Biochemist: The target is 4a-hydroxytetrahydrobiopterin dehydratase from Chloroflexota, with this sequence: MSDVLLDHDQVRALLDEAGLTAWKVVENALERTFATEGWPTSLLLTNAIGYICEAAWHHADIHVSYNRVVVHLTTHSAGGITMKDVELARKIEEITMWRPAEGAALSGIQRPFVS

The starting design is a 94-residue minibinder: GPDVEARIRRHRDEDDGGVIFDIEIRLFGRVIYRVRRRPGPPEIVPVYPDDDDEDYDEDGEPLAFVLFTREMFWVNYRDRNGRKRSALFKLPVQ

Predicted structure:
Amino acid sequence: MSDVLLDHDQVRALLDEAGLTAWKVVENALERTFATEGWPTSLLLTNAIGYICEAAWHHADIHVSYNRVVVHLTTHSAGGITMKDVELARKIEEITMWRPAEGAALSGIQRPFVS
Amino acid sequence: GPDVEARIRRHRDEDDGGVIFDIEIRLFGRVIYRVRRRPGPPEIVPVYPDDDDEDYDEDGEPLAFVLFTREMFWVNYRDRNGRKRSALFKLPVQ
Repeated sequence: MSDVLLDHDQVRALLDEAGLTAWKVVENALERTFATEGWPTSLLLTNAIGYICEAAWHHADIHVSYNRVVVHLTTHSAGGITMKDVELARKIEEITMWRPAEGAALSGIQRPFVS
Repeated sequence: GPDVEARIRRHRDEDDGGVIFDIEIRLFGRVIYRVRRRPGPPEIVPVYPDDDDEDYDEDGEPLAFVLFTREMFWVNYRDRNGRKRSALFKLPVQ
């Protein structure tokens, strides 16, 4: 079941396999710290993450600062990290860090944005 | 002996050359799971006792969970003292 509690070695292996190098295990949660270029970007990012969480019906704790958004994912009913957290982390990263390919029709943002 | 043992046989599909694994998992010496499987995305498989296994909890709790990734799997189980344990096995995709 997706509610199976994963140990830290299992979580790290899943993060590595998915290429989620910006995510780490902190206590009983997955943590991602996004650097942003200012408050409007922090709010935009938070809204995007909130949308993804709602669509997934699995919700993050989000701490929003002037130049930073910190996301924690955990499954409270299991008391730690489950596949729900890993799958949501993958989707959050995929969407928030997506950029057009070089040479694509979309040129993408031309300045630091979110990292 | 170890709580969990796995026998893994690797071979290739004659039609497309893709890797196939035949996996047999034993828990406390008893076969609890057999599967034929290709490498794929992560999956958690609950393993339940057979209908005629009277030595296990009848409340429908799984004996174990098997977490598959592309190159490995873990068997999450409870030892004889009730503590949660896991055992790691590699899947040689190459």

Where do the two meet?

Structural biologist: Every structure and binding effect here is computed, and none of these binders has been made or assayed. The site lies mostly near the target's N terminus, where a loop carrying V4 to D7 leads into a helix bearing Q10, A13, L14 and E17.

The binder mainly uses its strands. Its I44 and F65 rest against target V4, with I44 also reaching M83. Along the helix, binder P42 meets L14, L67 covers Q10 and L14, and W74 lies against Q10 and A13. Hydrogen bonds join binder N76 to target Q10, S86 to D7, and R70, through backbone, to E17.

Biochemist: Call the best design so far the template. What does the substitution M72Q, on binder strand 6, do to it?

Structural biologist: Predicted affinity increases, and this candidate becomes the template. M72 has no stable contact with the target, and Q72 only grazes target A13. A polar amide may suit the rim of an interface, but so marginal a contact doesn't explain the gain.

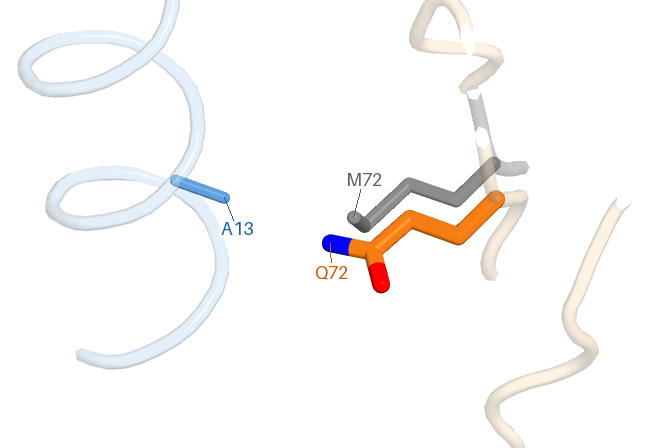
M72Q beside target A13, with the old side chain in gray, the new one in orange and the target in blue. Dashes in these pictures mark polar contacts in a single prediction; the discussion ignores those that don't recur across predictions.

Biochemist: What about T69K, on binder strand 5?

Structural biologist: It is predicted to be strongly deleterious. T69 lightly brushes target L14 and E17, whereas the lysine candidate has no reliable placement on the target. One might expect a salt bridge to E17, but a long, charged side chain may fit poorly where a compact threonine sits.

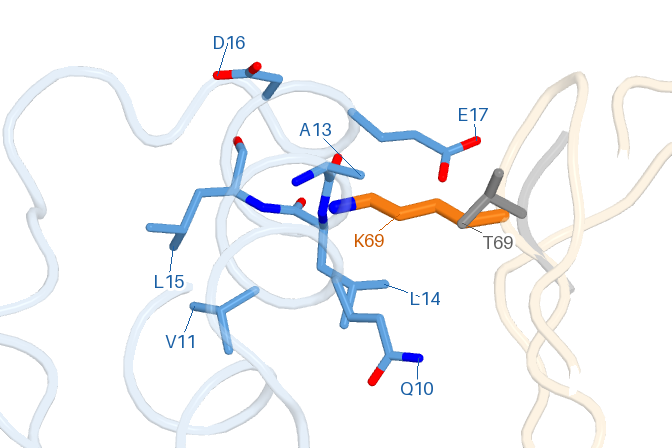
T69K, with the candidate overlaid on the template's pose, near target Q10, A13, L14 and E17.

Biochemist: How does N76G, on binder strand 6, fare?

Structural biologist: That is predicted to be neutral, so the template keeps N76. Asparagine hydrogen-bonds to target Q10, and glycine makes no lasting contact. I infer that the bond adds little overall, as often happens when water can satisfy the same polar groups.

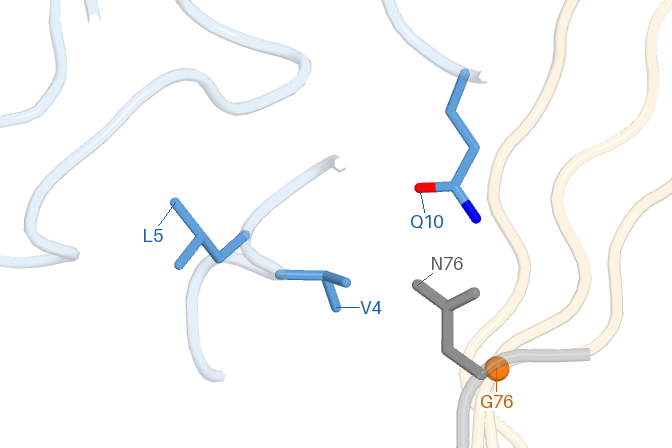
N76G with target V4, L5 and Q10.

Biochemist: And F65E, on binder strand 5?

Structural biologist: Predicted affinity decreases sharply. The F65 ring sits against target V4, and with glutamate the binding arrangement becomes uncertain. Valine offers nothing to compensate a charge, so the likely problem is trading a nonpolar surface for a carboxylate that prefers to stay in water.

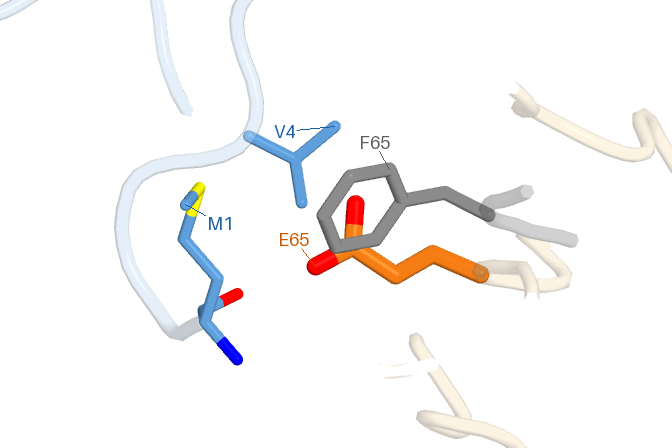
F65E alongside target M1 and V4.

Biochemist: What happens with P46L, on binder strand 4?

Structural biologist: The prediction is strongly deleterious. P46 has no persistent target contact, yet the leucine candidate yields no dependable complex, so the contacts don't account for it. Proline restricts the backbone and might help shape the strand that carries binder I44.

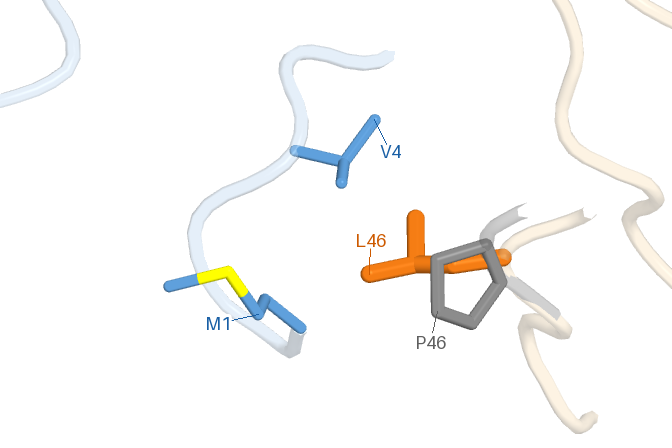
P46L shown with target M1 and V4.

Biochemist: Back at binder position 76, what does N76R do?

Structural biologist: It causes a large decrease in predicted affinity. Where asparagine bonds to target Q10, arginine leaves the binder without a well-defined position. Since glycine is tolerated, losing that bond is unlikely to be the cause, and added bulk or charge is more plausible.

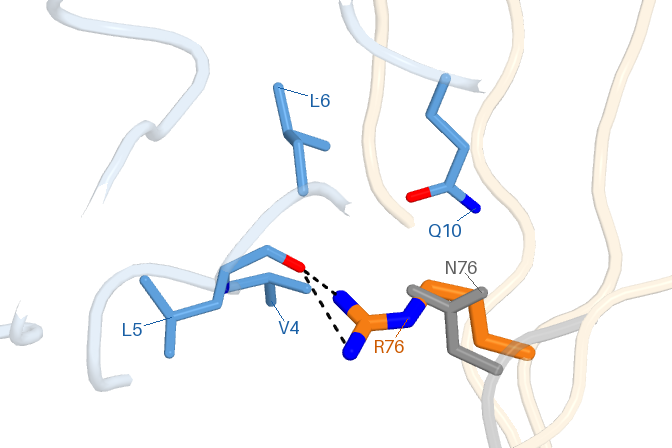
N76R with target V4, L5, L6 and Q10.

Biochemist: How about S86L, on binder strand 7?

Structural biologist: This substitution is predicted to be highly deleterious. Serine forms a hydrogen bond with target D7, while the leucine candidate can't be placed with confidence. Leucine has no hydroxyl to offer, and it would probably crowd an aspartate that favors polar surroundings.

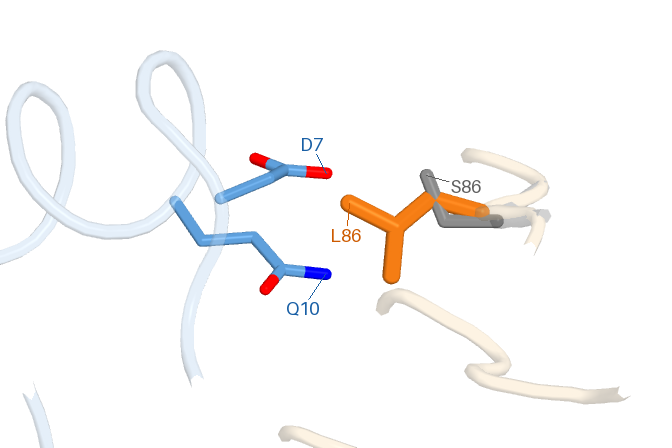
S86L, with the candidate superimposed on the template's pose, beside target D7 and Q10.

Biochemist: N76Q keeps the binder's amide and lengthens the side chain by one methylene. What is the result?

Structural biologist: Predicted affinity decreases steeply. No trustworthy complex emerges, so I can't say whether the bond to target Q10 survives. Glutamine is uncharged, which makes length the feature it shares with arginine. Together with the neutral glycine result, that suggests limited room at position 76.

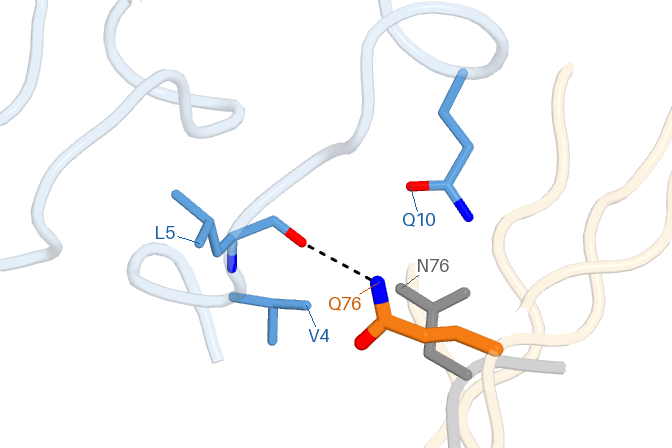
N76Q near target V4, L5 and Q10.

Biochemist: What does P42Y do, in a binder loop?

Structural biologist: It is predicted to be severely deleterious. Proline nestles against target L14, but with tyrosine there is no clear binding mode. The larger ring may not fit, or the loop may depend on proline's rigidity.

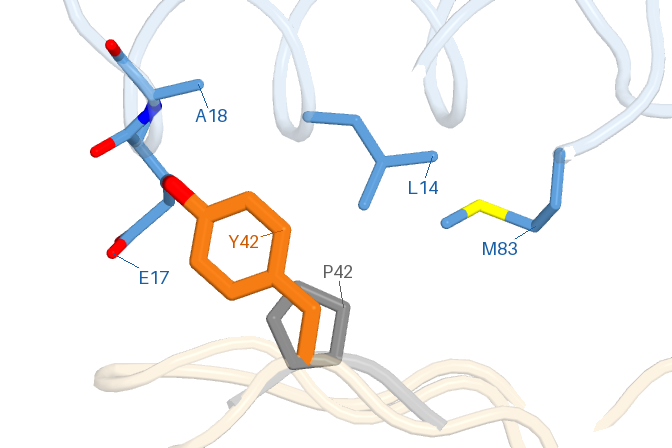
P42Y with target L14, E17, A18 and M83.

Biochemist: And P42W, at the same place?

Structural biologist: Again, predicted affinity decreases greatly. Proline's contact with target L14 gives way to an uncertain complex. Both aromatics add bulk and remove a backbone constraint, so these candidates can't separate the two explanations.

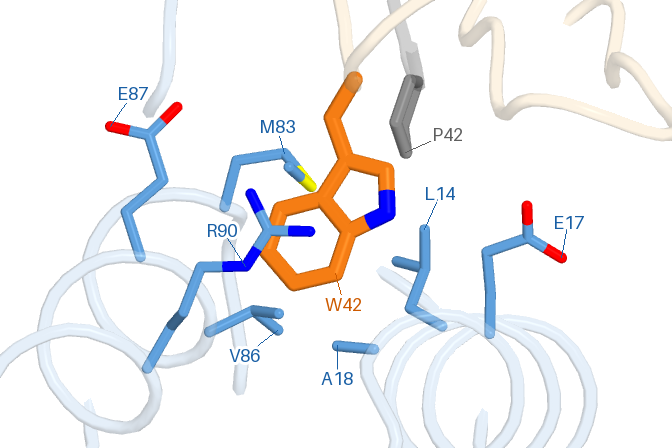
P42W among target residues including L14, E17, M83 and V86.

Biochemist: What about Y48V, in the binder loop after strand 4?

Structural biologist: That is predicted to be beneficial, and V48 joins Q72 in the template. Neither tyrosine nor valine holds a steady contact with the target, but elsewhere binder P62 now settles against target V4. The effect may be indirect, with the smaller residue letting the binder sit a little differently.

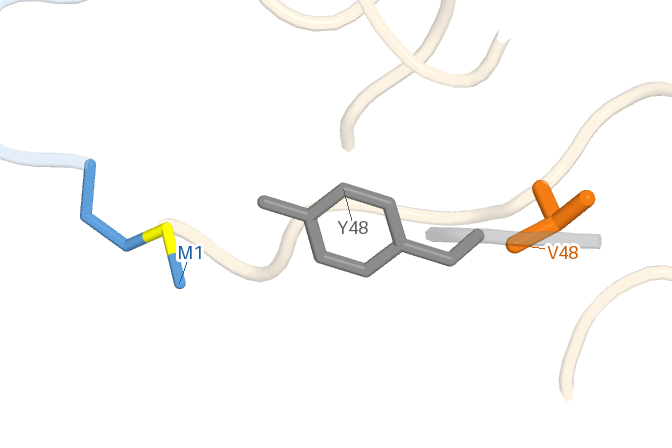
Y48V shown with target M1.

Biochemist: On that template, how does I44M in binder strand 4 fare?

Structural biologist: Predicted affinity decreases, so I44 stays. Isoleucine touches both V4 and M83 of the target, while methionine keeps V4 but exchanges M83 for M1. A stiff, branched side chain spanning loop and helix is probably worth more than a flexible one reaching the end of the chain.

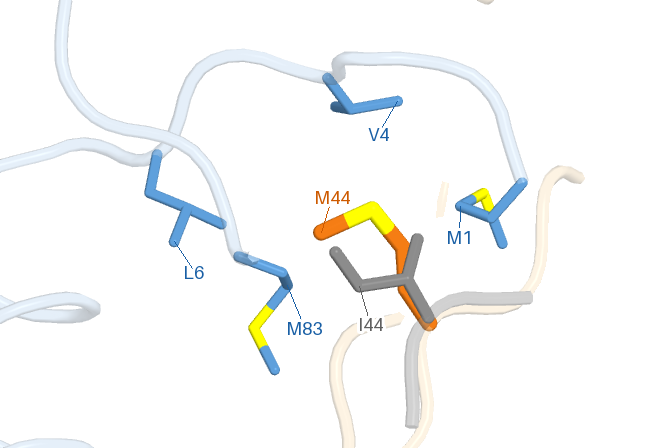
I44M with target M1, V4, L6 and M83.

Biochemist: F65Y adds a hydroxyl to the binder's ring. What follows?

Structural biologist: It is predicted to be deleterious. Tyrosine lies against target V4 as phenylalanine does, but binder P62 loses its contact with that valine. A polar tip may be awkward beside this nonpolar patch, a milder version of the likely difficulty with glutamate.

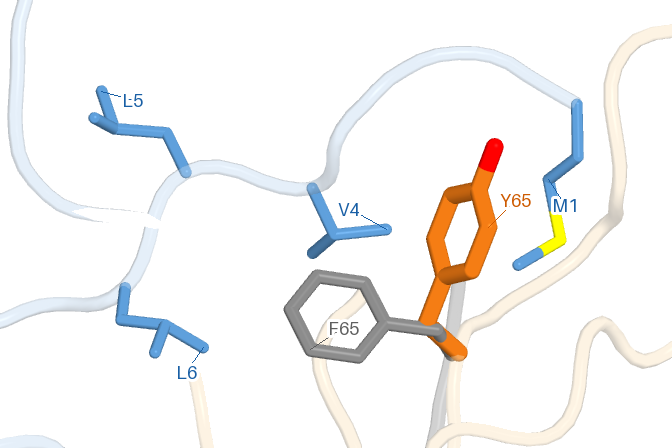
F65Y beside target M1, V4, L5 and L6.

Biochemist: Q72M restores the binder's original methionine. What does that do now?

Structural biologist: The reversal is predicted to be neutral, and the template retains Q72. Both side chains just skim target A13. Glutamine's earlier advantage isn't evident with V48 present, so it may depend on context, and the contacts don't say why.

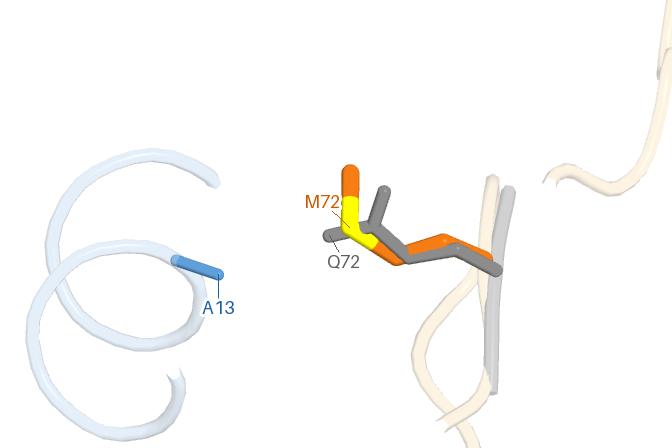
Q72M next to target A13.

Biochemist: How does K84F, on binder strand 7, turn out?

Structural biologist: There is a large decrease in predicted affinity. Lysine makes glancing contact with target L5, phenylalanine finds no stable partner, and binder P62 comes away from target V4. F65Y loses the P62 contact at a smaller cost, so that may be only part of the reason. Replacing a surface charge with an unpartnered hydrophobic ring could also matter.

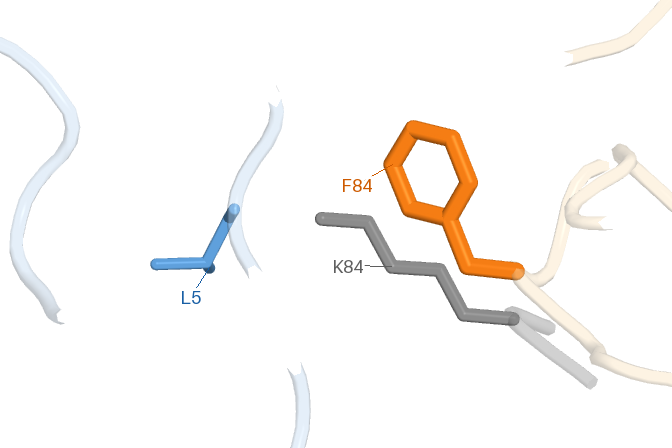
K84F near target L5.

Biochemist: And R70N, in the loop between binder strands 5 and 6?

Structural biologist: This candidate's predicted affinity decreases, and R70 stays. The backbone hydrogen bond with target E17 persists, and binder P62 even gains a contact with target M1, so the contacts leave the loss unexplained. Arginine's positive charge may complement the acidic E17 from a distance.

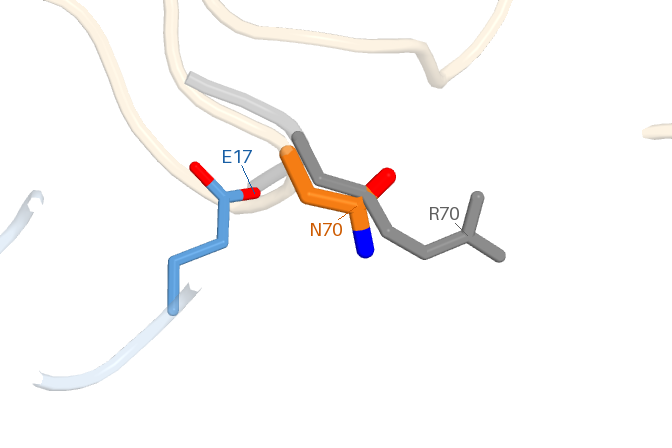
R70N beside target E17.

Biochemist: What does F65W do, on binder strand 5?

Structural biologist: It is predicted to be beneficial, and W65 enters the template. Phenylalanine lies against target V4, while tryptophan covers both V4 and L6. Its broader, mostly nonpolar ring plausibly buries more of this hydrophobic loop, where glutamate and tyrosine mainly add polarity.

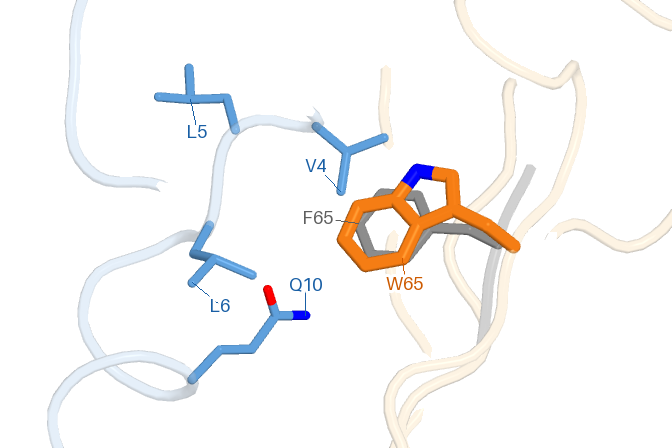
F65W with target V4, L5, L6 and Q10.

Biochemist: Which design is best overall?

Structural biologist: The one carrying M72Q, Y48V and F65W. Its predicted affinity is far higher than the starting design's, and its interface is modelled with confidence. Its sequence is: GPDVEARIRRHRDEDDGGVIFDIEIRLFGRVIYRVRRRPGPPEIVPVVPDDDDEDYDEDGEPLAWVLFTREQFWVNYRDRNGRKRSALFKLPVQ

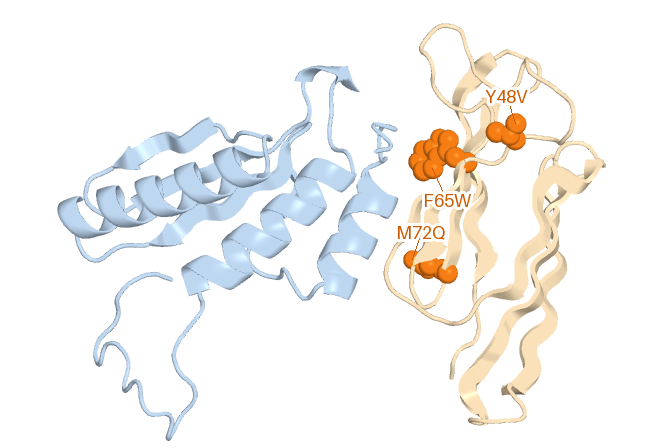
The whole final complex, with the target in pale blue, the binder in pale orange and the side chains changed by M72Q, Y48V and F65W as orange spheres.

Biochemist: So what does this target want from a binder?

Structural biologist: The predictions favor well-fitted nonpolar cover for its N-terminal loop and the adjoining helix. That means a broad aromatic at binder position 65 over target V4 and L6, a branched isoleucine at 44 between V4 and M83, and a compact proline at 42 against L14. Binder L67 and W74 cover target Q10, A13 and L14 between them, though no candidate probes alternatives there.

Among the polar positions, the predictions favor binder R70 near target E17 and a short residue at 76, whose hydrogen bond to target Q10 appears dispensable. Valine is preferred to tyrosine at binder position 48, apparently indirectly, while the case for Q72 is weaker.

They argue against glutamate or tyrosine at binder position 65, methionine at 44, large aromatics at 42 and longer side chains at 76. They also favor keeping binder P46, T69, K84 and S86. None is among the final design's main contacts, yet the one substitution tried at each is predicted to be strongly deleterious.